Scientist: A loop tryptophan stands out in this site on a Streptomyces EF-hand protein, near an aspartate- and glycine-rich loop. The target sequence is: MPEKSIIHSKARHYYNVFHRERDGWVSETDVYTWAGRTTREFKLTPGTAPASALQRSLLEYWKRLFVPMDTDGDGVVSRDEFLAGFVSLGDKPDDYARIVTPSAKVFVATADVDGDGELDKSEFKRLFQSSFALSDEDIDVSFADIDTDSSGSISTDELRAAIRVFHSSTDPNDRGHRLLGALRS

The starting design, a 63-residue minibinder, is: QSEELIRLKMKLREVRAQIKQVRKMKEESDSEKEKADLRAELRSLYHREAIIVLQIYNAEAAQ

This is the structural model for those sequences.
């Protein structure tokens, strides 16, 4: 049986909810369709600065996180390569700042339409359901996990912190493991 | 619909057929040198596929 640590559970769940053109691997095509879905959701005009910044941020995320996982060098990331590569982030806490933080900043800012540093549940849902195959229940679980004071909004800083925990934390007490909904046991 | 969109969709179909063919050649090869060449070709083809997908998206969004 595969190891059942929290980082392994997150890797399997992430792969399962990531939108893929083809079952069995992730490709650069999936990054462009991801950018397209999110651009449409937030009504950004293709070719404008906000749409271009989002597209570049997702492409940089692909280049920094996924491309190194392609160990046989064929241009795509298989399920097994993704699982192994994602798990390795838990062993390399210094890598997160280089790999994910710049792209997470732009990703989160896309949903902060008013620029006030806060996301309500609707904005969170729009960002995450356009990005991943998440049910409304997954959104409820994720938002409740981050919105600790039950105010009905989360700061962009809190969301970026949850993104960091999701990608790299192995401490089950950290908040953010349910960023993409409940993990399967 | 538009002539440009039809052309892009045909190009996408062609690139995807090439990918399928090259993947099969790589699976059947006994040569590590040939496999390395085919992996490089696949990287190029996947990048071309992604660019065409982006062009289709842009063409549809302008509609």
């Amino acid at each position: 049986m595969p190891e059942k640590s929290i980082i392994h559970s997150k890797a399997r769940h992430y792969y399962n909810v990531f939108h893929r053109e083809r079952d069995g691997w992730v490709s650069e095509t999936d990054v462009y369709t991801w950018a397209g879905r999110t651009t449409r959701e937030f009504k950004l005009t293709p070719g404008t600065a906000p749409a271009s910044a989002l597209q570049r941020s997702l492409l940089e995320y692909w280049k920094r996180l996924f491309v190194p996982m392609d160990t046989d060098g064929d241009g795509v990331v298989s399920r097994d390569e993704f699982l192994a590569g994602f798990v390795s982030l838990g062993d390399k806490p210094d890598d997160y700042a280089r790999i994910v933080t710049p792209s997470a900043k732009v990703f989160v800012a896309t949903a902060d339409v008013d620029g006030d540093g806060e996301l309500d549940k609707s904005e969170f849902k729009r960002l995450f359901q356009s990005s991943f195959a998440l049910s409304d229940e997954d959104i409820d679980v994720s938002f409740a996990d981050i919105d600790t004071d039950s105010s009905g909004s989360i700061s962009t800083d809190e969301l970026r912190a949850a993104i960091r925990v999701f990608h790299s934390s192995t401490d089950p007490n950290d908040r953010g493991h349910r960023l993409l909904g409940a993990l399967r046991s | 619909q538009s002539e440009e969109l039809i052309r892009l969709k045909m190009k996408l179909r062609e690139v995807r057929a090439q990918i399928k063919q090259v993947r099969k050649m790589k699976e059947e090869s006994d040569s590590e040198k040939e496999k390395a060449d085919l992996r490089a070709e696949l990287r190029s083809l996947y990048h071309r596929e992604a660019i065409i997908v982006l062009q289709i998206y842009n063409a549809e969004a302008a509609q």

Colleague: Every structure and change in binding here comes from prediction, not measurement.

Scientist: Which better describes the design with R16Y, in helix 1: a stronger binder than the start, or a weaker one?

Colleague: A far weaker one, as predicted. Binder R16 forms a salt bridge with target E21, despite the like charge of target R22 nearby. Tyrosine cannot supply that charge, which may be the cause, but its complex is too uncertain to interpret.

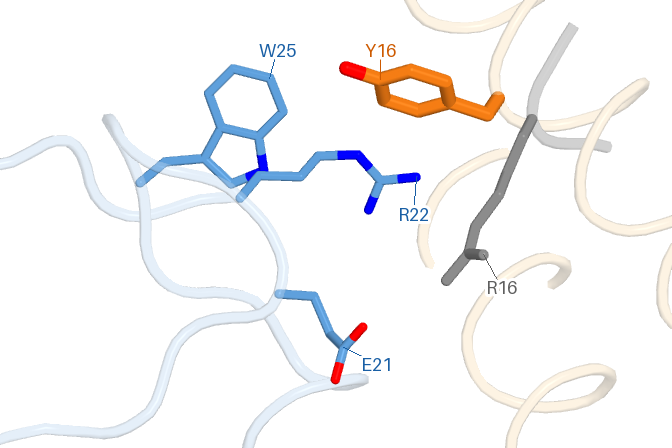
R16Y, with the old side chain gray, the new one orange, and target E21, R22 and W25 blue. The close-ups each come from a single predicted structure, whose polar contacts are dashed; some don't hold up in repeat predictions, and the text doesn't count them.

Scientist: Would you expect A61W, near the end of helix 2, to destabilise the complex?

Colleague: No, it is predicted to stabilise it. Alanine touches only target P46, while tryptophan also reaches R40, L44 and T45, probably burying more surface. This design becomes the running best.

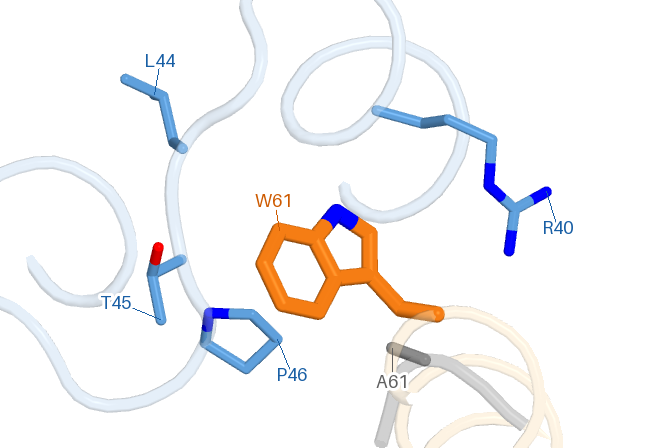
A61W beside target R40, L44, T45 and P46.

Scientist: Does E49K, in helix 2, outperform the running best?

Colleague: No, it is predicted to underperform. Glutamate pairs with target R22 and hydrogen-bonds to T29. Lysine pairs with target E21 instead and simply rests against T29, apparently a poor trade.

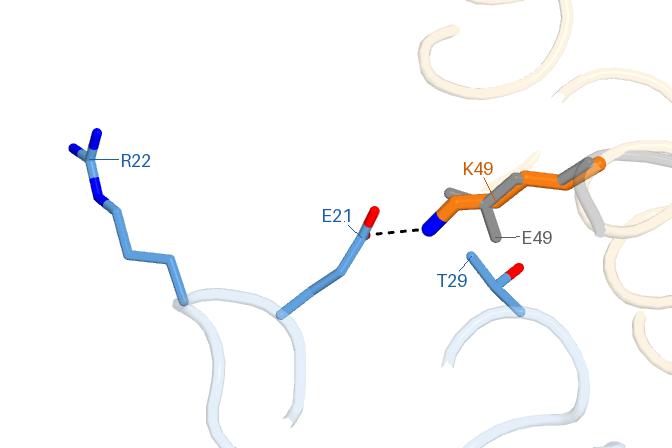
E49K beside target E21, R22 and T29.

Scientist: How does Y46H, also in helix 2, alter the interaction?

Colleague: It leaves the predicted strength about the same. Tyrosine lies against target G75 and V76, histidine against W25 and V76, so one ring seems to substitute for the other. Tyrosine stays.

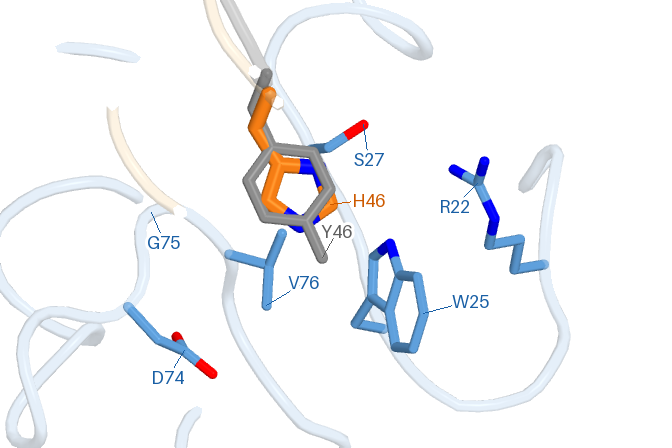
Y46H beside target W25, G75 and V76.

Scientist: Hypothetically, would R43S with H47N, both in helix 2, make binding worse or better?

Colleague: Far worse, by prediction. Binder R43 lies along target G73 and D74 and hydrogen-bonds to the G73 backbone; serine has only a backbone-to-backbone bond with D74. Binder H47 hydrogen-bonds to target E28, which asparagine hardly reaches. New contacts elsewhere, including a salt bridge from binder K26 to target D74, evidently fall short. Neither swap can be blamed alone.

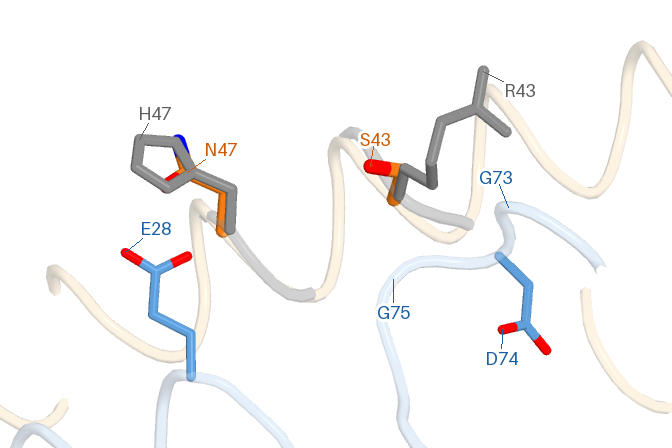
R43S and H47N beside target E28, G73, D74 and G75.

Scientist: Is the design with R39K, in helix 2, stronger or weaker than the running best?

Colleague: Neither; it is predicted to bind equivalently. Lysine keeps arginine's hydrogen bond to the target's D72 backbone and its packing against G73 and D74. It adds a salt bridge with D72, perhaps offset by binder R43 losing contact with target D74. Arginine stays.

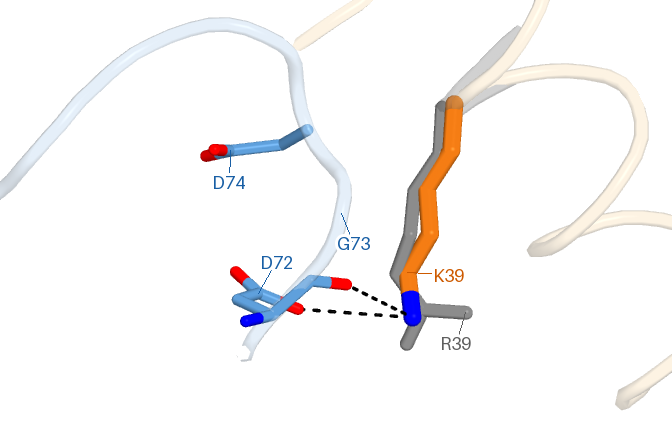
R39K beside target D72, G73 and D74.

Scientist: Would you expect Y46T to destabilise the complex?

Colleague: Yes, that is the prediction. Threonine only grazes target T29, D74, G75 and V76. Its short, branched side chain probably cannot replace the ring's packing against G75 and V76.

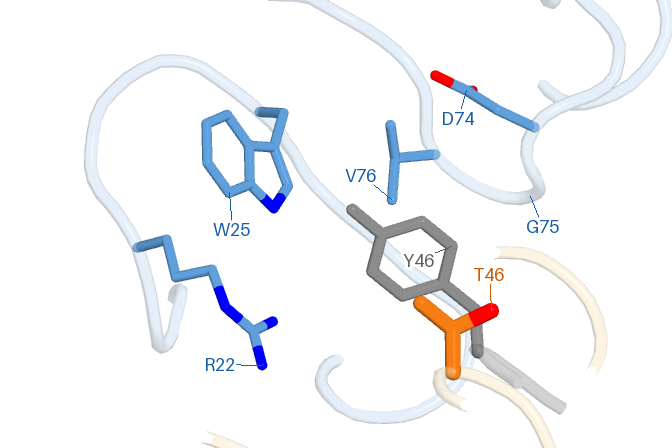
Y46T beside target D74, G75 and V76.

Scientist: Does I51M, in helix 2, outperform the running best?

Colleague: No, they are predicted to perform alike. Both hydrophobic side chains rest on target Y32, which seems to accept either shape, though binder Y57 loses contact with target R40. Isoleucine stays.

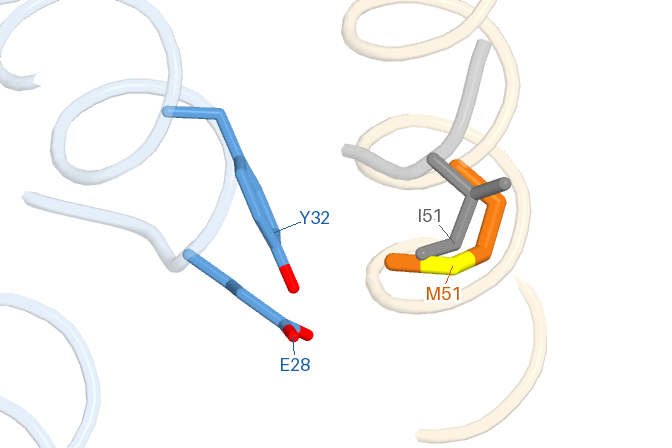
I51M beside target E28 and Y32.

Scientist: Tell me how Y46F alters the interaction.

Colleague: Computed binding is essentially unaltered. Phenylalanine still covers target G75 and V76 and also touches W25, suggesting that tyrosine's hydroxyl is dispensable. The swap is not kept.

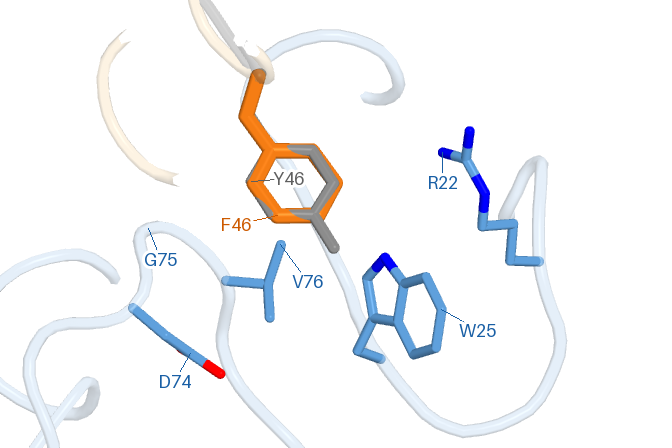
Y46F beside target W25, G75 and V76.

Scientist: Would R39Q make binding worse or better?

Colleague: Worse, as modelled. Glutamine keeps the hydrogen bond to the target's D72 backbone but loses the packing against G73 and D74. Since lysine is tolerated, this acidic loop probably prefers a long, positive side chain.

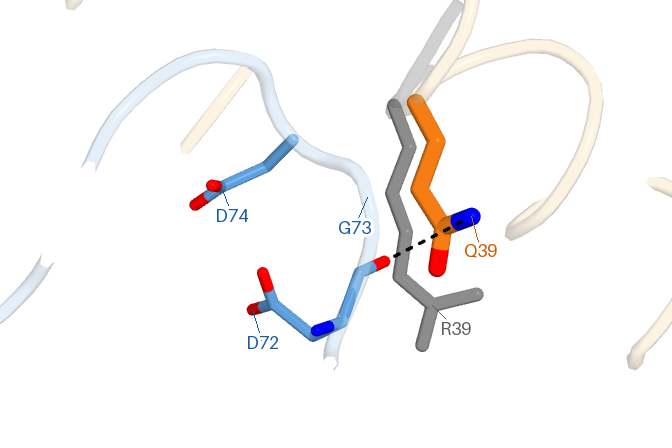
R39Q beside target D72, G73 and D74.

Scientist: Which describes the design with L54N, in helix 2: stronger than the running best, or weaker?

Colleague: Stronger, by prediction. Leucine touches target Y32 and Q55. Asparagine keeps the Y32 contact and hydrogen-bonds to Q55, whose amide plausibly prefers a polar partner. Binder Y57 also trades contact with target R40 for a hydrogen bond to the G36 backbone. L54N joins A61W in the running best.

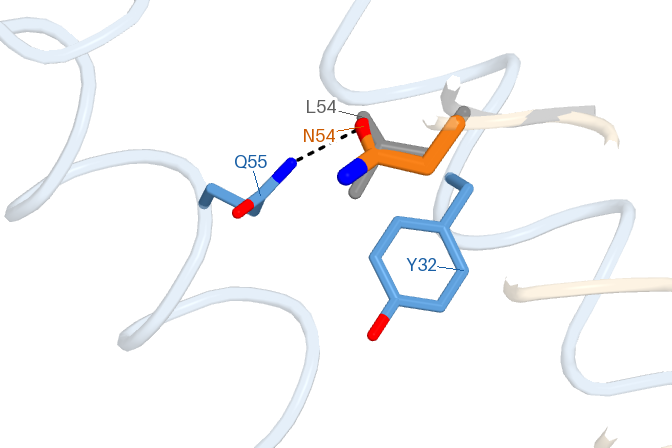
L54N beside target Y32 and Q55.

Scientist: Would you expect L42F with A50S, both in helix 2, to destabilise the complex?

Colleague: Yes, the predicted loss is large. Phenylalanine touches target D74 as leucine does. Serine keeps alanine's contacts with target E28, T29 and Y32 and adds a hydrogen bond to E28. Despite other gains, binder R39 and R43 lose packing against target G73, and binder Y46 against target G75. A disturbed fit along that loop may be responsible, but the swaps' effects cannot be separated.

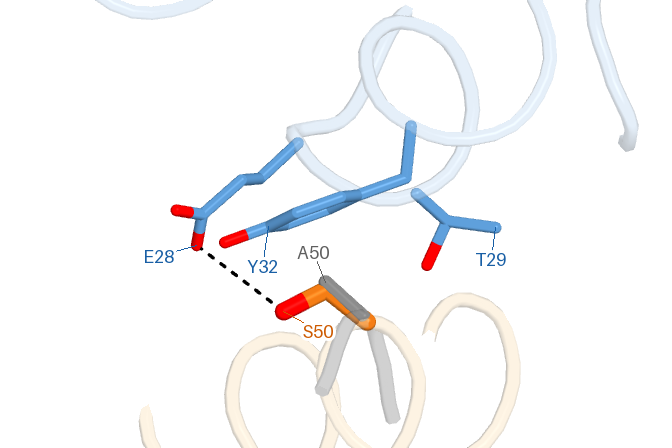
A50S beside target E28, T29 and Y32.

Scientist: With N54 now in the binder, does R39K outperform the running best?

Colleague: No, they are expected to perform alike. Lysine reproduces arginine's hydrogen bond to the target's D72 backbone and its packing along D72, G73 and D74. Either positive residue seems adequate, and arginine stays.

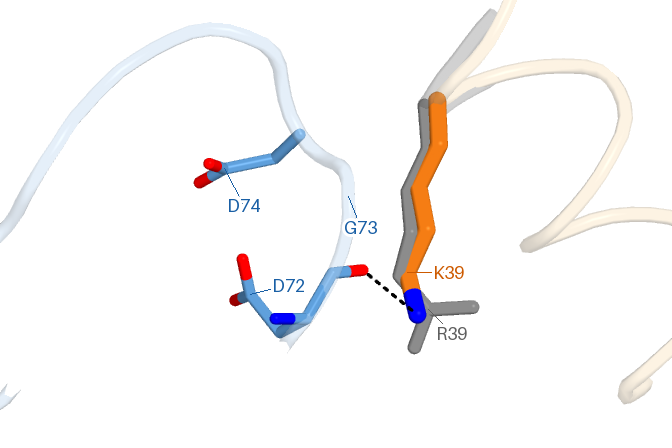
R39K beside target D72, G73 and D74.

Scientist: How does R23I, in helix 1, alter the interaction?

Colleague: Predicted binding holds about level. Arginine leans on target W25, whereas isoleucine makes no lasting contact, so that packing appears to contribute little. The running best is unchanged.

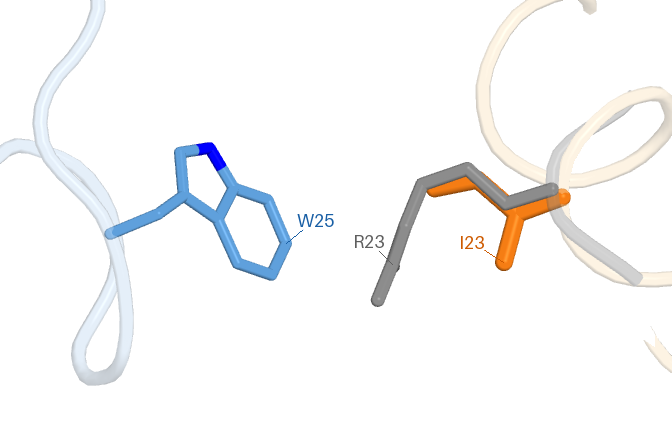
R23I beside target W25.

Scientist: Hypothetically, would L42A make binding worse or better?

Colleague: Neither, as computed. Alanine only brushes target D74, where leucine sits against it, and binder R39 and R43 lose some loop contacts. New bonds to target D74 may compensate: a salt bridge from binder K26 and a backbone hydrogen bond from R43. Leucine stays.

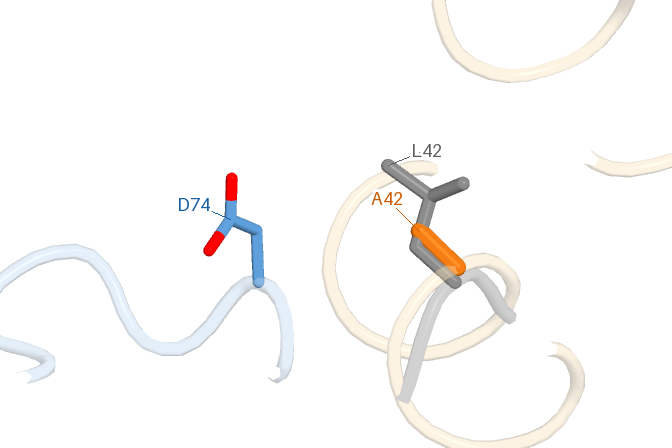
L42A beside target D74.

Scientist: Is the design with Y57Q and A62F, toward the end of helix 2, stronger or weaker than the running best?

Colleague: It is predicted to be stronger. Tyrosine touches target G36 and P46 and hydrogen-bonds to T39 and the G36 backbone; glutamine bonds to the target's Y32 backbone instead. Binder A62 has no lasting contact, while phenylalanine settles against target T45 and P46. The added packing may help, but neither swap is tested alone. Both enter the running best.

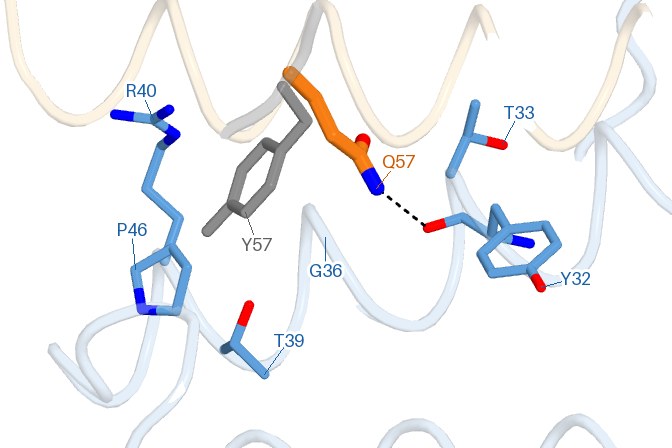
Y57Q beside target Y32, G36, T39 and P46.

Scientist: Would you expect Y46N to destabilise the complex?

Colleague: No, predicted stability stays about the same. Asparagine exchanges packing against target G75 and V76 for a hydrogen bond to the D74 backbone, while binder K26 gains salt bridges with target D72 and D74. Polar contacts can apparently replace the ring. Tyrosine stays.

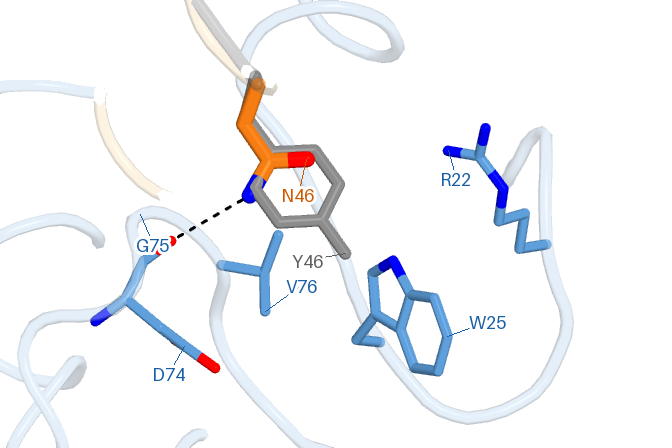
Y46N beside target D74, G75 and V76.

Scientist: Which design is best overall?

Colleague: The one carrying L54N, Y57Q, A61W and A62F. It is predicted to bind far better than the start, with a confidently modelled interface. Its sequence is: QSEELIRLKMKLREVRAQIKQVRKMKEESDSEKEKADLRAELRSLYHREAIIVNQIQNAEWFQ

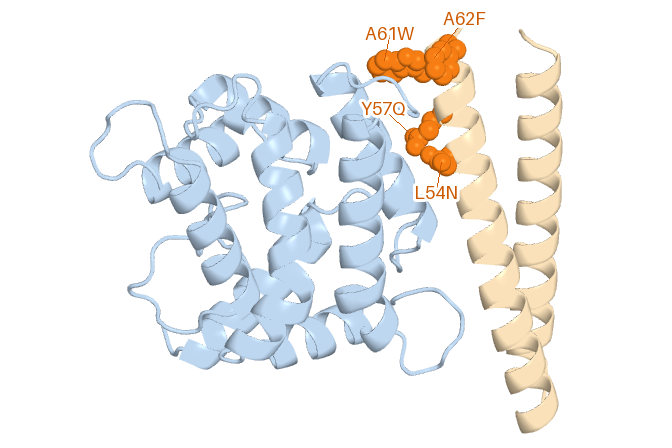
The final complex, with the target pale blue, the binder pale orange, and side chains that differ from the start as orange spheres.

Scientist: What does this target want from a binder?

Colleague: The predictions favor an interface carried mainly by helix 2. They reward tryptophan at binder position 61, spanning target R40 and the loop through P46, and asparagine at 54, facing target Q55. Binder Q57 and F62 are favored as a pair. They also favor matched charges: binder R16 with target E21, binder E49 with target R22, and arginine or lysine at 39 against the acidic loop.

Binder position 46 accepts the rings tried or asparagine, and 23, 42 and 51 show some latitude. The swaps to avoid are R16Y, R39Q, Y46T and E49K, along with the pairs R43S with H47N and L42F with A50S.